User: The target is a DUF2849 domain-containing protein from Emcibacteraceae, possibly just one domain of it: MSEKQIITANHLQNGLNVYYVESADSVTWDQDSAAASQFDKEEIEEALHRAAESEKNNVVVGIYAIAADDDSAREKIRAQGPSIKYGHEVN

The starting binder is a nanobody: EVQLVESGGGLVQPGGSLRLSCTTSTSLSNIYLLGWYRQAPGKQRELVASIYSGGSTYYADSMKGRFTISRDNARNTVFLEMNNLTTEDTAVYYCNAIVLRARSPSASYWGQGTQVTVSS

Computed backbone of the complex, before any changes:
Amino acid sequence: MSEKQIITANHLQNGLNVYYVESADSVTWDQDSAAASQFDKEEIEEALHRAAESEKNNVVVGIYAIAADDDSAREKIRAQGPSIKYGHEVN
Amino acid sequence: EVQLVESGGGLVQPGGSLRLSCTTSTSLSNIYLLGWYRQAPGKQRELVASIYSGGSTYYADSMKGRFTISRDNARNTVFLEMNNLTTEDTAVYYCNAIVLRARSPSASYWGQGTQVTVSS
């Protein structure tokens, strides 16, 4: 059974966490991780290469692959956006 | 573990200028991207300007050359010079820092924000 991965980044225009979605004719970045395209381990490196065009075009920053069902405390904190506390860790 | 503190907001008349400051708790060389965002009541937060660790800058199209981002590495401070302000620039302005990590998604840190009010 292969593990599926999704691709995440920070959206430049609004500062929020977003997730890579590709279809036959388009690439988008969605705030809902459930909408993200999923890749197996044989696909993920090429998918990251395709997603990198969005960073070159100033759409996102910090492109990174994560497990499709990652619910670690650090990822949940990162995904929530701005903290109500000054400069506290969001990682 | 990066703290960001904004300052320099306040009340200003239309046509006026302000300079915002964002002081970070770490060297700016540790931060990949620093940005200014703003959020007006009832509106979504939007990018104003960003500066990369290498010094290149990015501005949202709506700022039209009225705003300038700059930094002072010695003081761990990033600035936003705002000129020719209008009531549409009234918002809370936030500083954001993106820190890249070798084996994890990037970390994102926000300040509490500073209010800018443009009113006659």
């Amino acid at each position: 059974m292969s593990e599926k991965q999704i691709i995440t980044a920070n959206h430049l225009q609004n500062g929020l966490n977003v997730y890579y979605v590709e279809s036959a004719d388009s690439v988008t970045w969605d705030q809902d991780s459930a909408a993200a395209s999923q890749f197996d381990k044989e696909e993920i490196e090429e998918a990251l290469h395709r997603a990198a065009e969005s960073e070159k075009n100033n759409v996102v920053v910090g492109i990174y692959a994560i497990a499709a069902d990652d619910d670690s405390a650090r990822e949940k904190i990162r995904a929530q956006g701005p903290s109500i506390k000054y400069g506290h860790e969001v990682n | 573990e990066v703290q960001l503190v904004e300052s320099g907001g306040g009340l200003v008349q239309p046509g006026g200028s302000l300079r915002l400051s964002c002081t970070t708790s770490t060297s700016l060389s540790n931060i990949y991207l620093l940005g200014w965002y703003r959020q007006a009541p009832g509106k979504q937060r939007e990018l104003v300007a960003s500066i990369y660790s290498g010094g290149s800058t990015y501005y949202a199209d709506s700022m039209k050359g009225r705003f300038t981002i700059s930094r002072d590495n010695a003081r761990n401070t990033v600035f936003l010079e705002m000129n020719n302000l209008t009531t549409e620039d009234t918002a809370v302005y936030y500083c954001n820092a993106i820190v890249l990590r070798a084996r994890s998604p990037s970390a994102s840190y926000w300040g509490q924000g500073t209010q800018v009010t443009v009113s006659s």

Where do they meet?

Advisor: With each chain numbered sequentially, the binder's framework residues Tyr37, Arg45, Leu47 and Trp110 gather around the target's Leu12 to Gly15 stretch. Leu33 in CDR1 rests on target Val61, Tyr58 in CDR2 meets target Leu12 and Asn58, and CDR3 reaches target Asn10, Val61, Tyr64 and Arg78. All structures and binding changes here are computed, not measured.

User: The starting nanobody is our parent, the best design so far. What does arginine 101 to lysine, in CDR3, do?

Advisor: Predicted binding is unchanged. Arg101 lies against target Asn91, whereas lysine keeps the charge but finds no lasting partner, and Trp110 picks up target Gly81. The Asn91 contact seems dispensable. The parent stays.

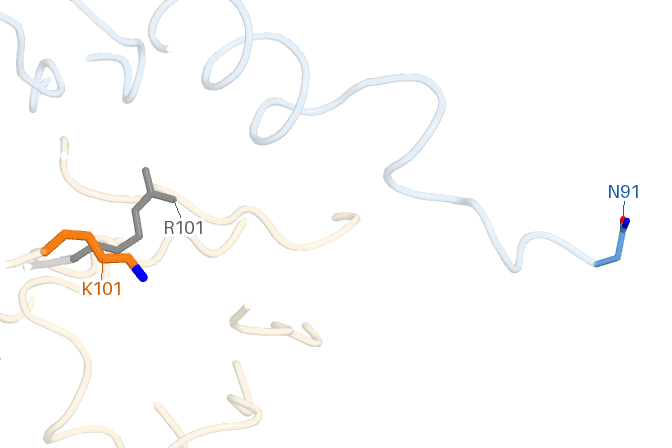
Arginine 101 to lysine near target Asn91, with the old side chain gray, the new one orange and target residues blue. The close-ups each come from a single predicted structure, whose polar contacts are dashed; some don't hold up in repeat predictions, and the text doesn't count them.

User: And isoleucine 98 to tyrosine, also in CDR3?

Advisor: It underperforms in silico and is dropped. Ile98 sits against target Asn10 and Val61, but the variant cannot be placed reliably. A long aromatic side chain may be too bulky there.

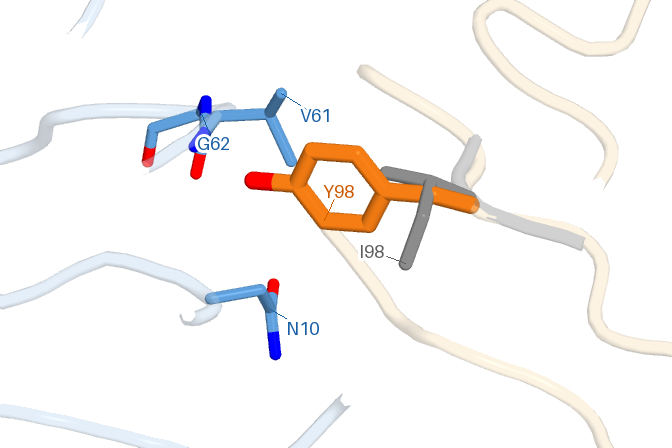
Isoleucine 98 to tyrosine, laid onto the parent's pose, with target Asn10, Val61 and Gly62.

User: What about alanine 107 to tyrosine, further along that loop?

Advisor: The two designs are level by the score. Ala107 only grazes target Asn91, while tyrosine lies against target Arg74, Ile77 and Arg78 in a shifted pose. The added contact brings no predicted gain, so the parent stands.

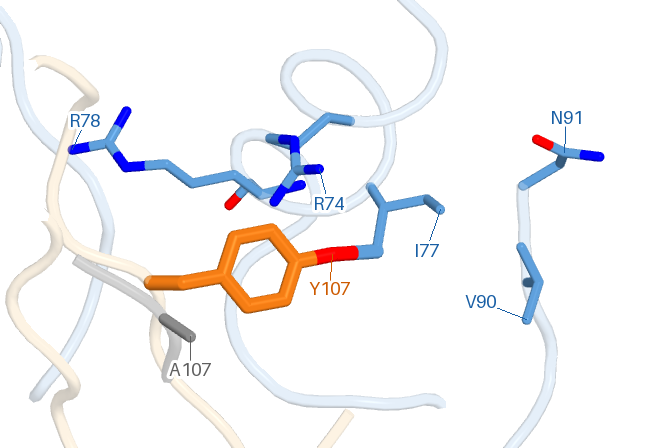
Alanine 107 to tyrosine, with target Arg74, Ile77, Arg78 and Asn91.

User: Does its neighbor matter, with serine 106 to histidine?

Advisor: Predicted binding holds steady. The binder shifts, exchanging serine's hydrogen bond to target Asn10 for one from histidine to the backbone of target Gly62. That looks like an even trade, and it is not kept.

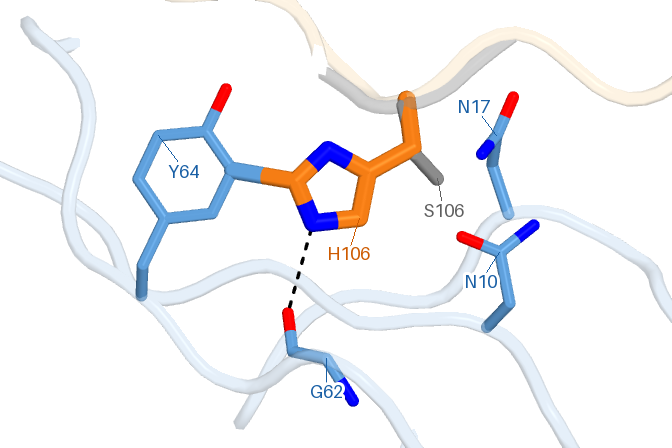
Serine 106 to histidine, with the old binder laid onto the new pose, near target Asn10, Gly62 and Tyr64.

User: How does isoleucine 98 to glutamate fare?

Advisor: It performs about like the parent in silico, and Ile98 stays. Glutamate gives up the contacts with target Asn10 and Val61 and makes no stable new ones. The binder adopts a different pose, so the tie does not show that the original site accepts a charge.

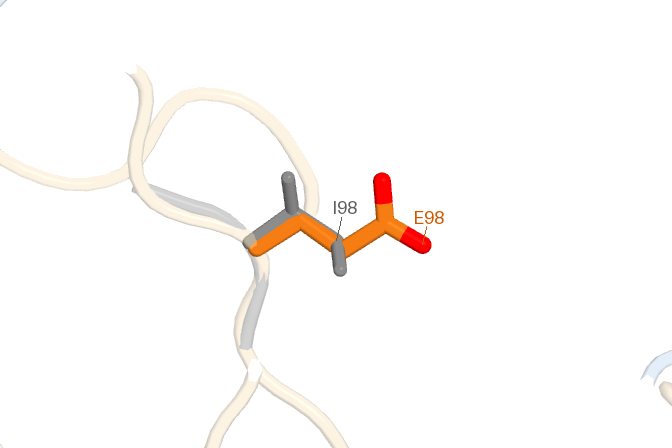
Isoleucine 98 to glutamate, with the old binder laid onto the new pose and no target residue near enough to draw.

User: What if leucine 33 to isoleucine is paired with alanine 107 to proline?

Advisor: Predicted binding is reduced, and neither is kept. In the parent, Leu33 covers target Val61 and Ala107 skims target Asn91; the variant has no trustworthy pose. Isoleucine branches closer to the backbone and proline restricts it, but this round cannot separate their effects.

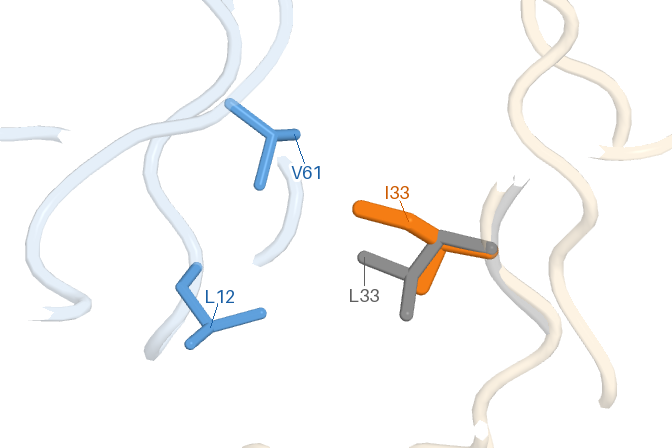
Leucine 33 to isoleucine, laid onto the parent's pose, with target Leu12 and Val61.

User: And tyrosine 58 to alanine with serine 106 to tryptophan?

Advisor: That pair is inferior by the score, so the parent remains. It removes the ring lying against target Leu12 and Asn58 and replaces a small hydrogen-bonding partner of target Asn10 with a bulky one. No convincing pose emerges, and either change could be responsible.

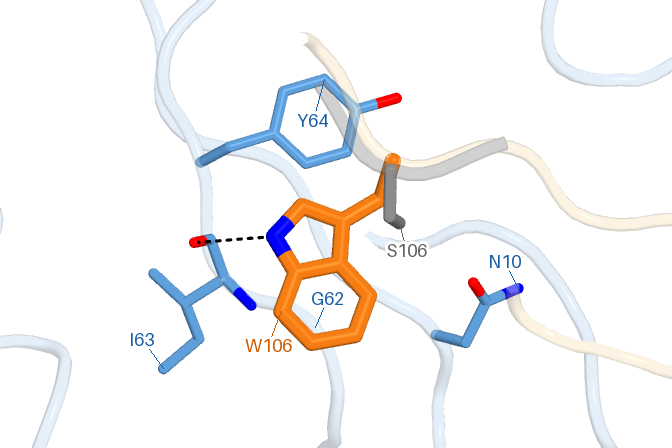
Serine 106 to tryptophan, with target Asn10, Gly62, Ile63 and Tyr64.

User: Suppose tyrosine 58 to alanine comes with proline 105 to glutamate instead?

Advisor: This is predicted to diminish binding and is discarded. Besides the Tyr58 ring, the binder loses a proline nestled among target Tyr64, Ile66 and Arg78, and its placement is uncertain. Ala58 is common to both rounds, which casts suspicion on it without isolating it.

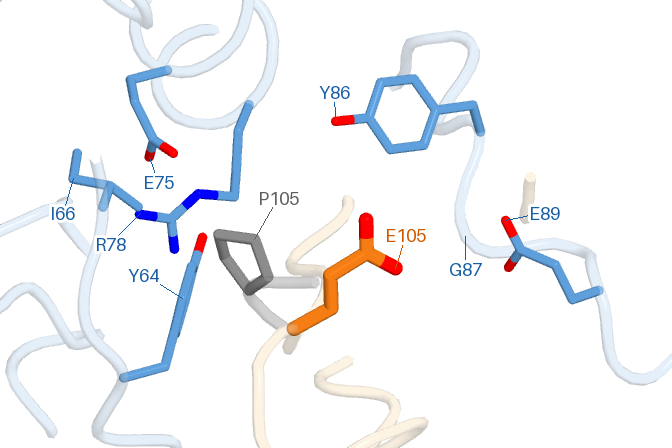
Proline 105 to glutamate, with target Tyr64, Ile66 and Arg78.

User: What happens with tyrosine 32 to asparagine, in CDR1?

Advisor: Predicted binding is essentially unchanged. Tyr32 only brushes target Glu55, and the shorter asparagine has no consistent contact as the pose shifts. The ring appears to contribute little in this parent, which we keep.

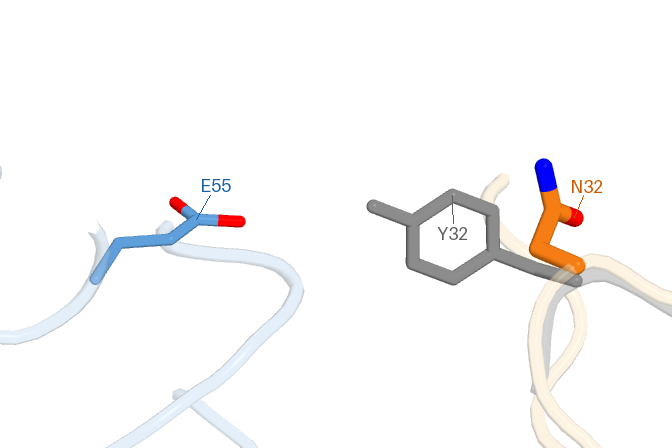
Tyrosine 32 to asparagine, with target Glu55.

User: How about leucine 33 to phenylalanine with alanine 107 to proline?

Advisor: Predicted binding is greatly improved, making this the new parent. Phe33 spans target Leu12 and Val61, where leucine reached only Val61, and Pro107 leaves target Asn91 for Tyr64. The pose shifts: binder Asn96 and Ser108 gain hydrogen bonds to target Asn10, Ile98 adds target Gly62, and Arg103 loses its backbone bond to target Tyr64.

The earlier Ile33 variant also carried Pro107, so phenylalanine accounts for the difference between those two, probably by bridging two hydrophobic side chains. Proline's own share is unresolved.

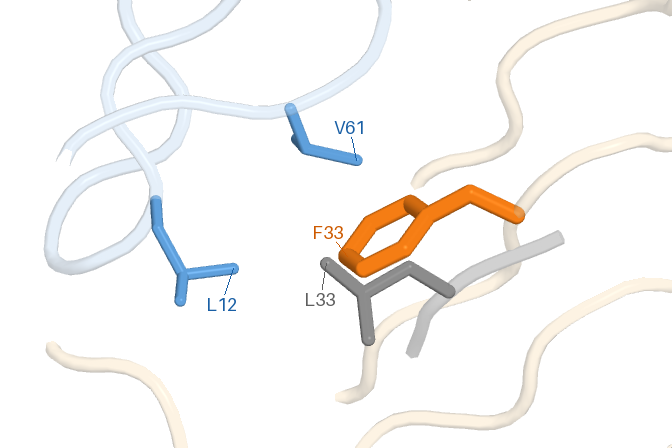
Leucine 33 to phenylalanine, with target Leu12 and Val61.

User: From there, what do asparagine 96 to histidine and serine 106 to glycine do in CDR3?

Advisor: Together they outperform the parent in silico and are carried forward. His96 leans on target Asn10 instead of hydrogen bonding to it, while residue 106 merely grazes target Tyr64 before and after. With a shift in pose, Pro105 gains target Gly62, Ile98 loses target Asn10, and Pro107 eases off target Tyr64. These contacts do not readily explain the gain.

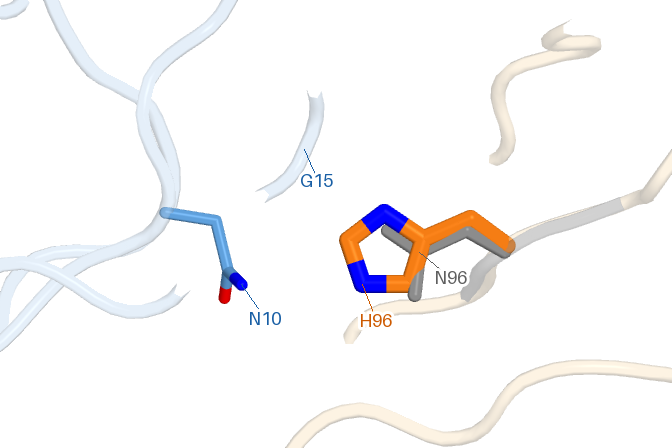
Asparagine 96 to histidine, with the old binder laid onto the new pose, near target Asn10 and Gly15.

User: On this parent, what about tyrosine 32 to lysine?

Advisor: Predicted binding is sharply reduced, so Tyr32 stays. By now the tyrosine hydrogen bonds to target Glu55 and lies against both Glu55 and Gly62. Lysine forms a salt bridge with Glu55, but a flexible charged chain apparently cannot replace the ring's fit. A position that seemed indifferent matters in this pose.

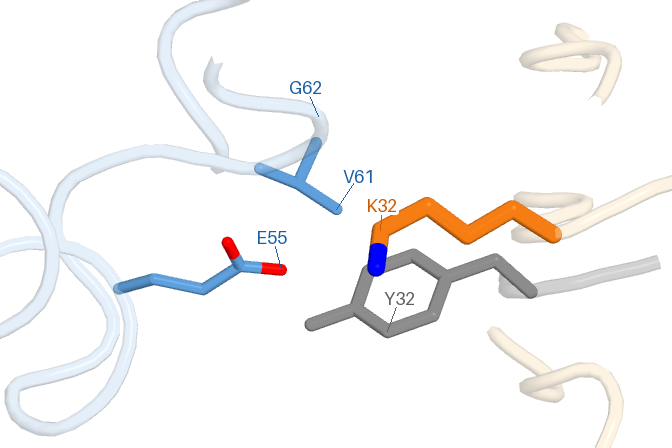
Tyrosine 32 to lysine, with target Glu55, Val61 and Gly62.

User: And proline 107 to lysine?

Advisor: It is far inferior by the score and is set aside. Pro107 lightly touches target Tyr64 and Arg78, while lysine holds no contact. The pose shifts, and Pro105 moves from target Gly62 to Tyr64. Proline may be shaping the loop, or a positive charge may sit poorly near Arg78.

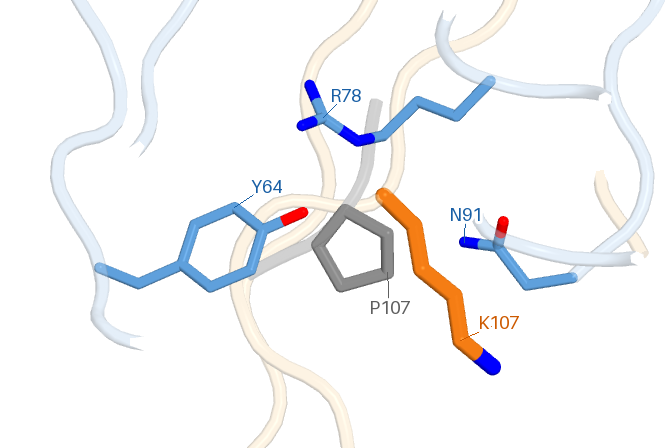
Proline 107 to lysine, with target Tyr64, Arg78 and Asn91.

User: What does tyrosine 32 to tryptophan give?

Advisor: It underperforms badly in silico, leaving the parent in place. Tryptophan loses the hydrogen bond to target Glu55 and only skims Glu55, Val61 and Gly62. Taken with lysine, this suggests the site needs tyrosine's particular ring size and hydroxyl.

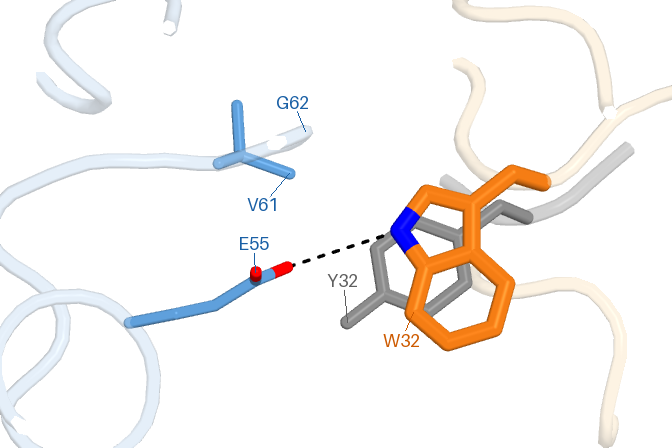
Tyrosine 32 to tryptophan, with target Glu55, Val61 and Gly62.

User: How do tyrosine 52 to proline, in CDR2, and serine 108 to glutamine, in CDR3, fare together?

Advisor: They are predicted to diminish binding greatly, and neither is kept. Tyr52 rests on target Val61, a contact proline loses, and Ile98 also lets go of target Gly62. Gln108 retains serine's hydrogen bond to target Asn10 and adds one to Asn17. Lost cover over Val61 or a distorted CDR2 could outweigh that, though the substitutions are not separated.

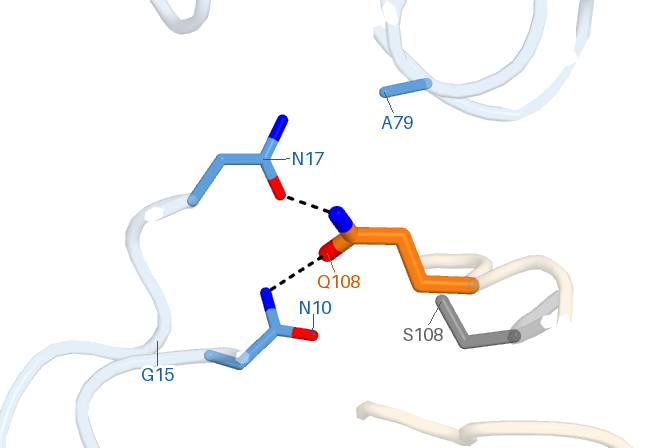
Serine 108 to glutamine, with target Asn10, Gly15 and Asn17.

User: And arginine 101 to tyrosine with proline 107 to leucine?

Advisor: Predicted binding is reduced, so the parent holds. Both old residues graze target Tyr64, and Pro107 also Arg78; now Tyr101 brushes target Arg74 and Leu107 lies against it. In the shifted pose, Gly106 gains a backbone hydrogen bond to target Tyr64, but Tyr32 loses target Gly62. Contacts near Arg74 may come at the expense of the central fit.

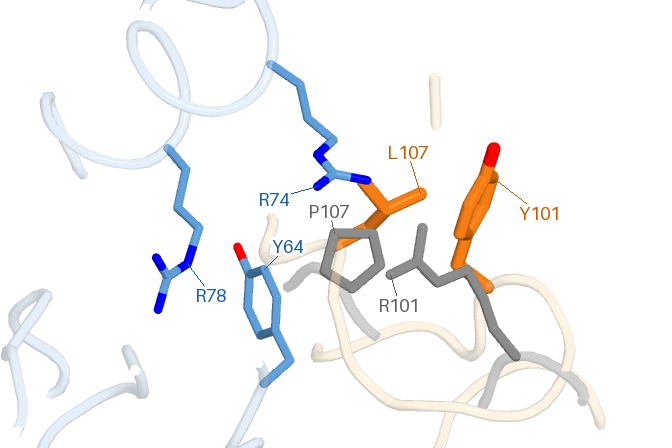
Proline 107 to leucine and arginine 101 to tyrosine, with target Tyr64, Arg74 and Arg78.

User: What about phenylalanine 33 to tyrosine with tyrosine 52 to tryptophan?

Advisor: The pair ties with the parent by the score and is not adopted. Tyr33 covers target Leu12 and Val61 as phenylalanine does. Trp52 keeps Val61, adds Leu12 and hydrogen bonds to target Glu55. This patch seems to accept other aromatic rings without rewarding the extra contacts.

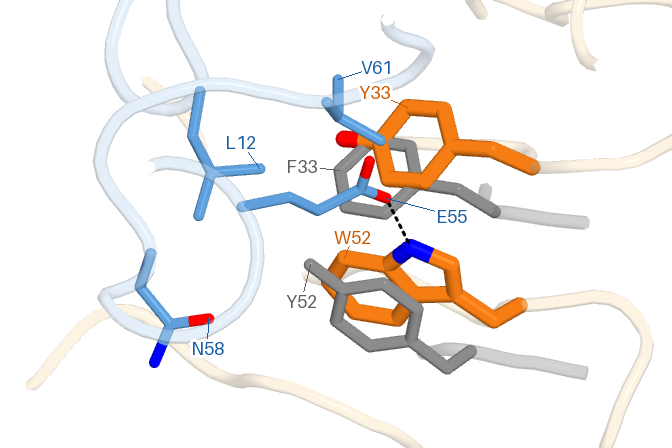
Tyrosine 52 to tryptophan and phenylalanine 33 to tyrosine, with target Leu12, Glu55, Asn58 and Val61.

User: And tyrosine 58 to glutamine with isoleucine 98 to glutamine?

Advisor: In silico, this falls far short of the parent and is dropped. Binder residue 58 loses its hydrogen bond to target Gln13. Gln98 keeps target Gly62 and bonds to the backbone of target Ile63, but gives up Val61, and the binder sits differently. Polar amides may be poor replacements for a ring and a hydrophobic branch, though the blame cannot be divided.

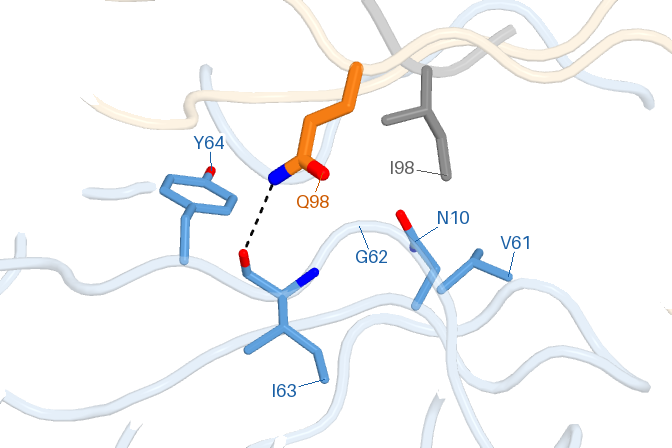
Isoleucine 98 to glutamine, with target Val61, Gly62 and Ile63.

User: What does histidine 96 to asparagine do?

Advisor: This reversion is predicted to boost binding and becomes the parent. Where histidine only leans on target Asn10, asparagine hydrogen bonds to it. Ile98 regains Asn10 too, although Tyr58 loses its bond to target Gln13. The smaller amide probably fits better. The result differs from the earlier Phe33 and Pro107 parent only by Gly106, so that gain traces to glycine, perhaps through greater backbone freedom.

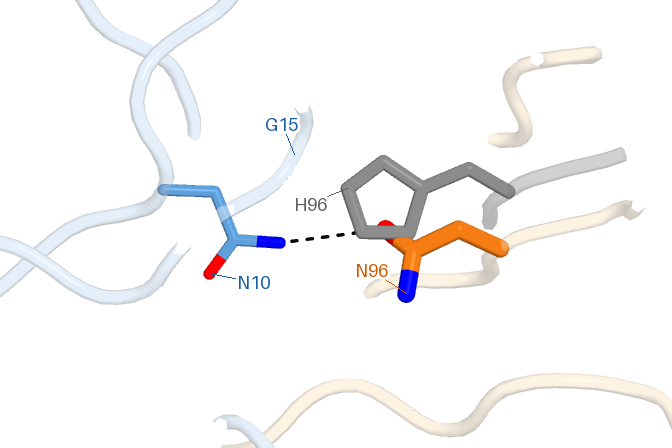
Histidine 96 to asparagine, with target Asn10 and Gly15.

User: Which design is best overall?

Advisor: That one, carrying leucine 33 to phenylalanine, serine 106 to glycine and alanine 107 to proline. It is far superior to the start by the score, and its interface is modelled with confidence: EVQLVESGGGLVQPGGSLRLSCTTSTSLSNIYFLGWYRQAPGKQRELVASIYSGGSTYYADSMKGRFTISRDNARNTVFLEMNNLTTEDTAVYYCNAIVLRARSPGPSYWGQGTQVTVSS

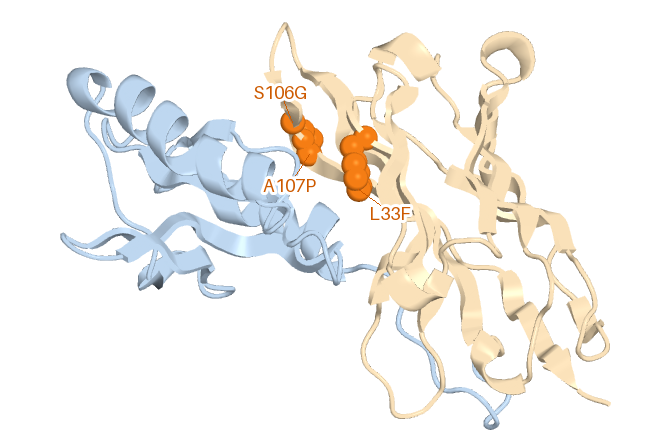
The final complex, with the target pale blue, the binder pale orange and side chains that differ from the start as orange spheres.

User: So what does this target want from a binder?

Advisor: The predictions favor hydrophobic cover over target Leu12, Val61 and Gly62, from aromatic rings at binder positions 33 and 52 and isoleucine at 98. They favor Tyr32 against target Glu55, and small hydrogen-bonding side chains, Asn96 and Ser108, at target Asn10, with Gly106 and Pro107 nearby in CDR3. Tyr37, Leu47, Tyr58 and Trp110 hold the target's Leu12 to Gly15 stretch, though only Tyr58 is varied, and never alone.

They argue against lysine or tryptophan at 32, tyrosine at 98, lysine at 107, and combinations that strip the rings from 52 or 58. An added salt bridge or hydrogen bond brings no predicted gain here when the central fit is lost.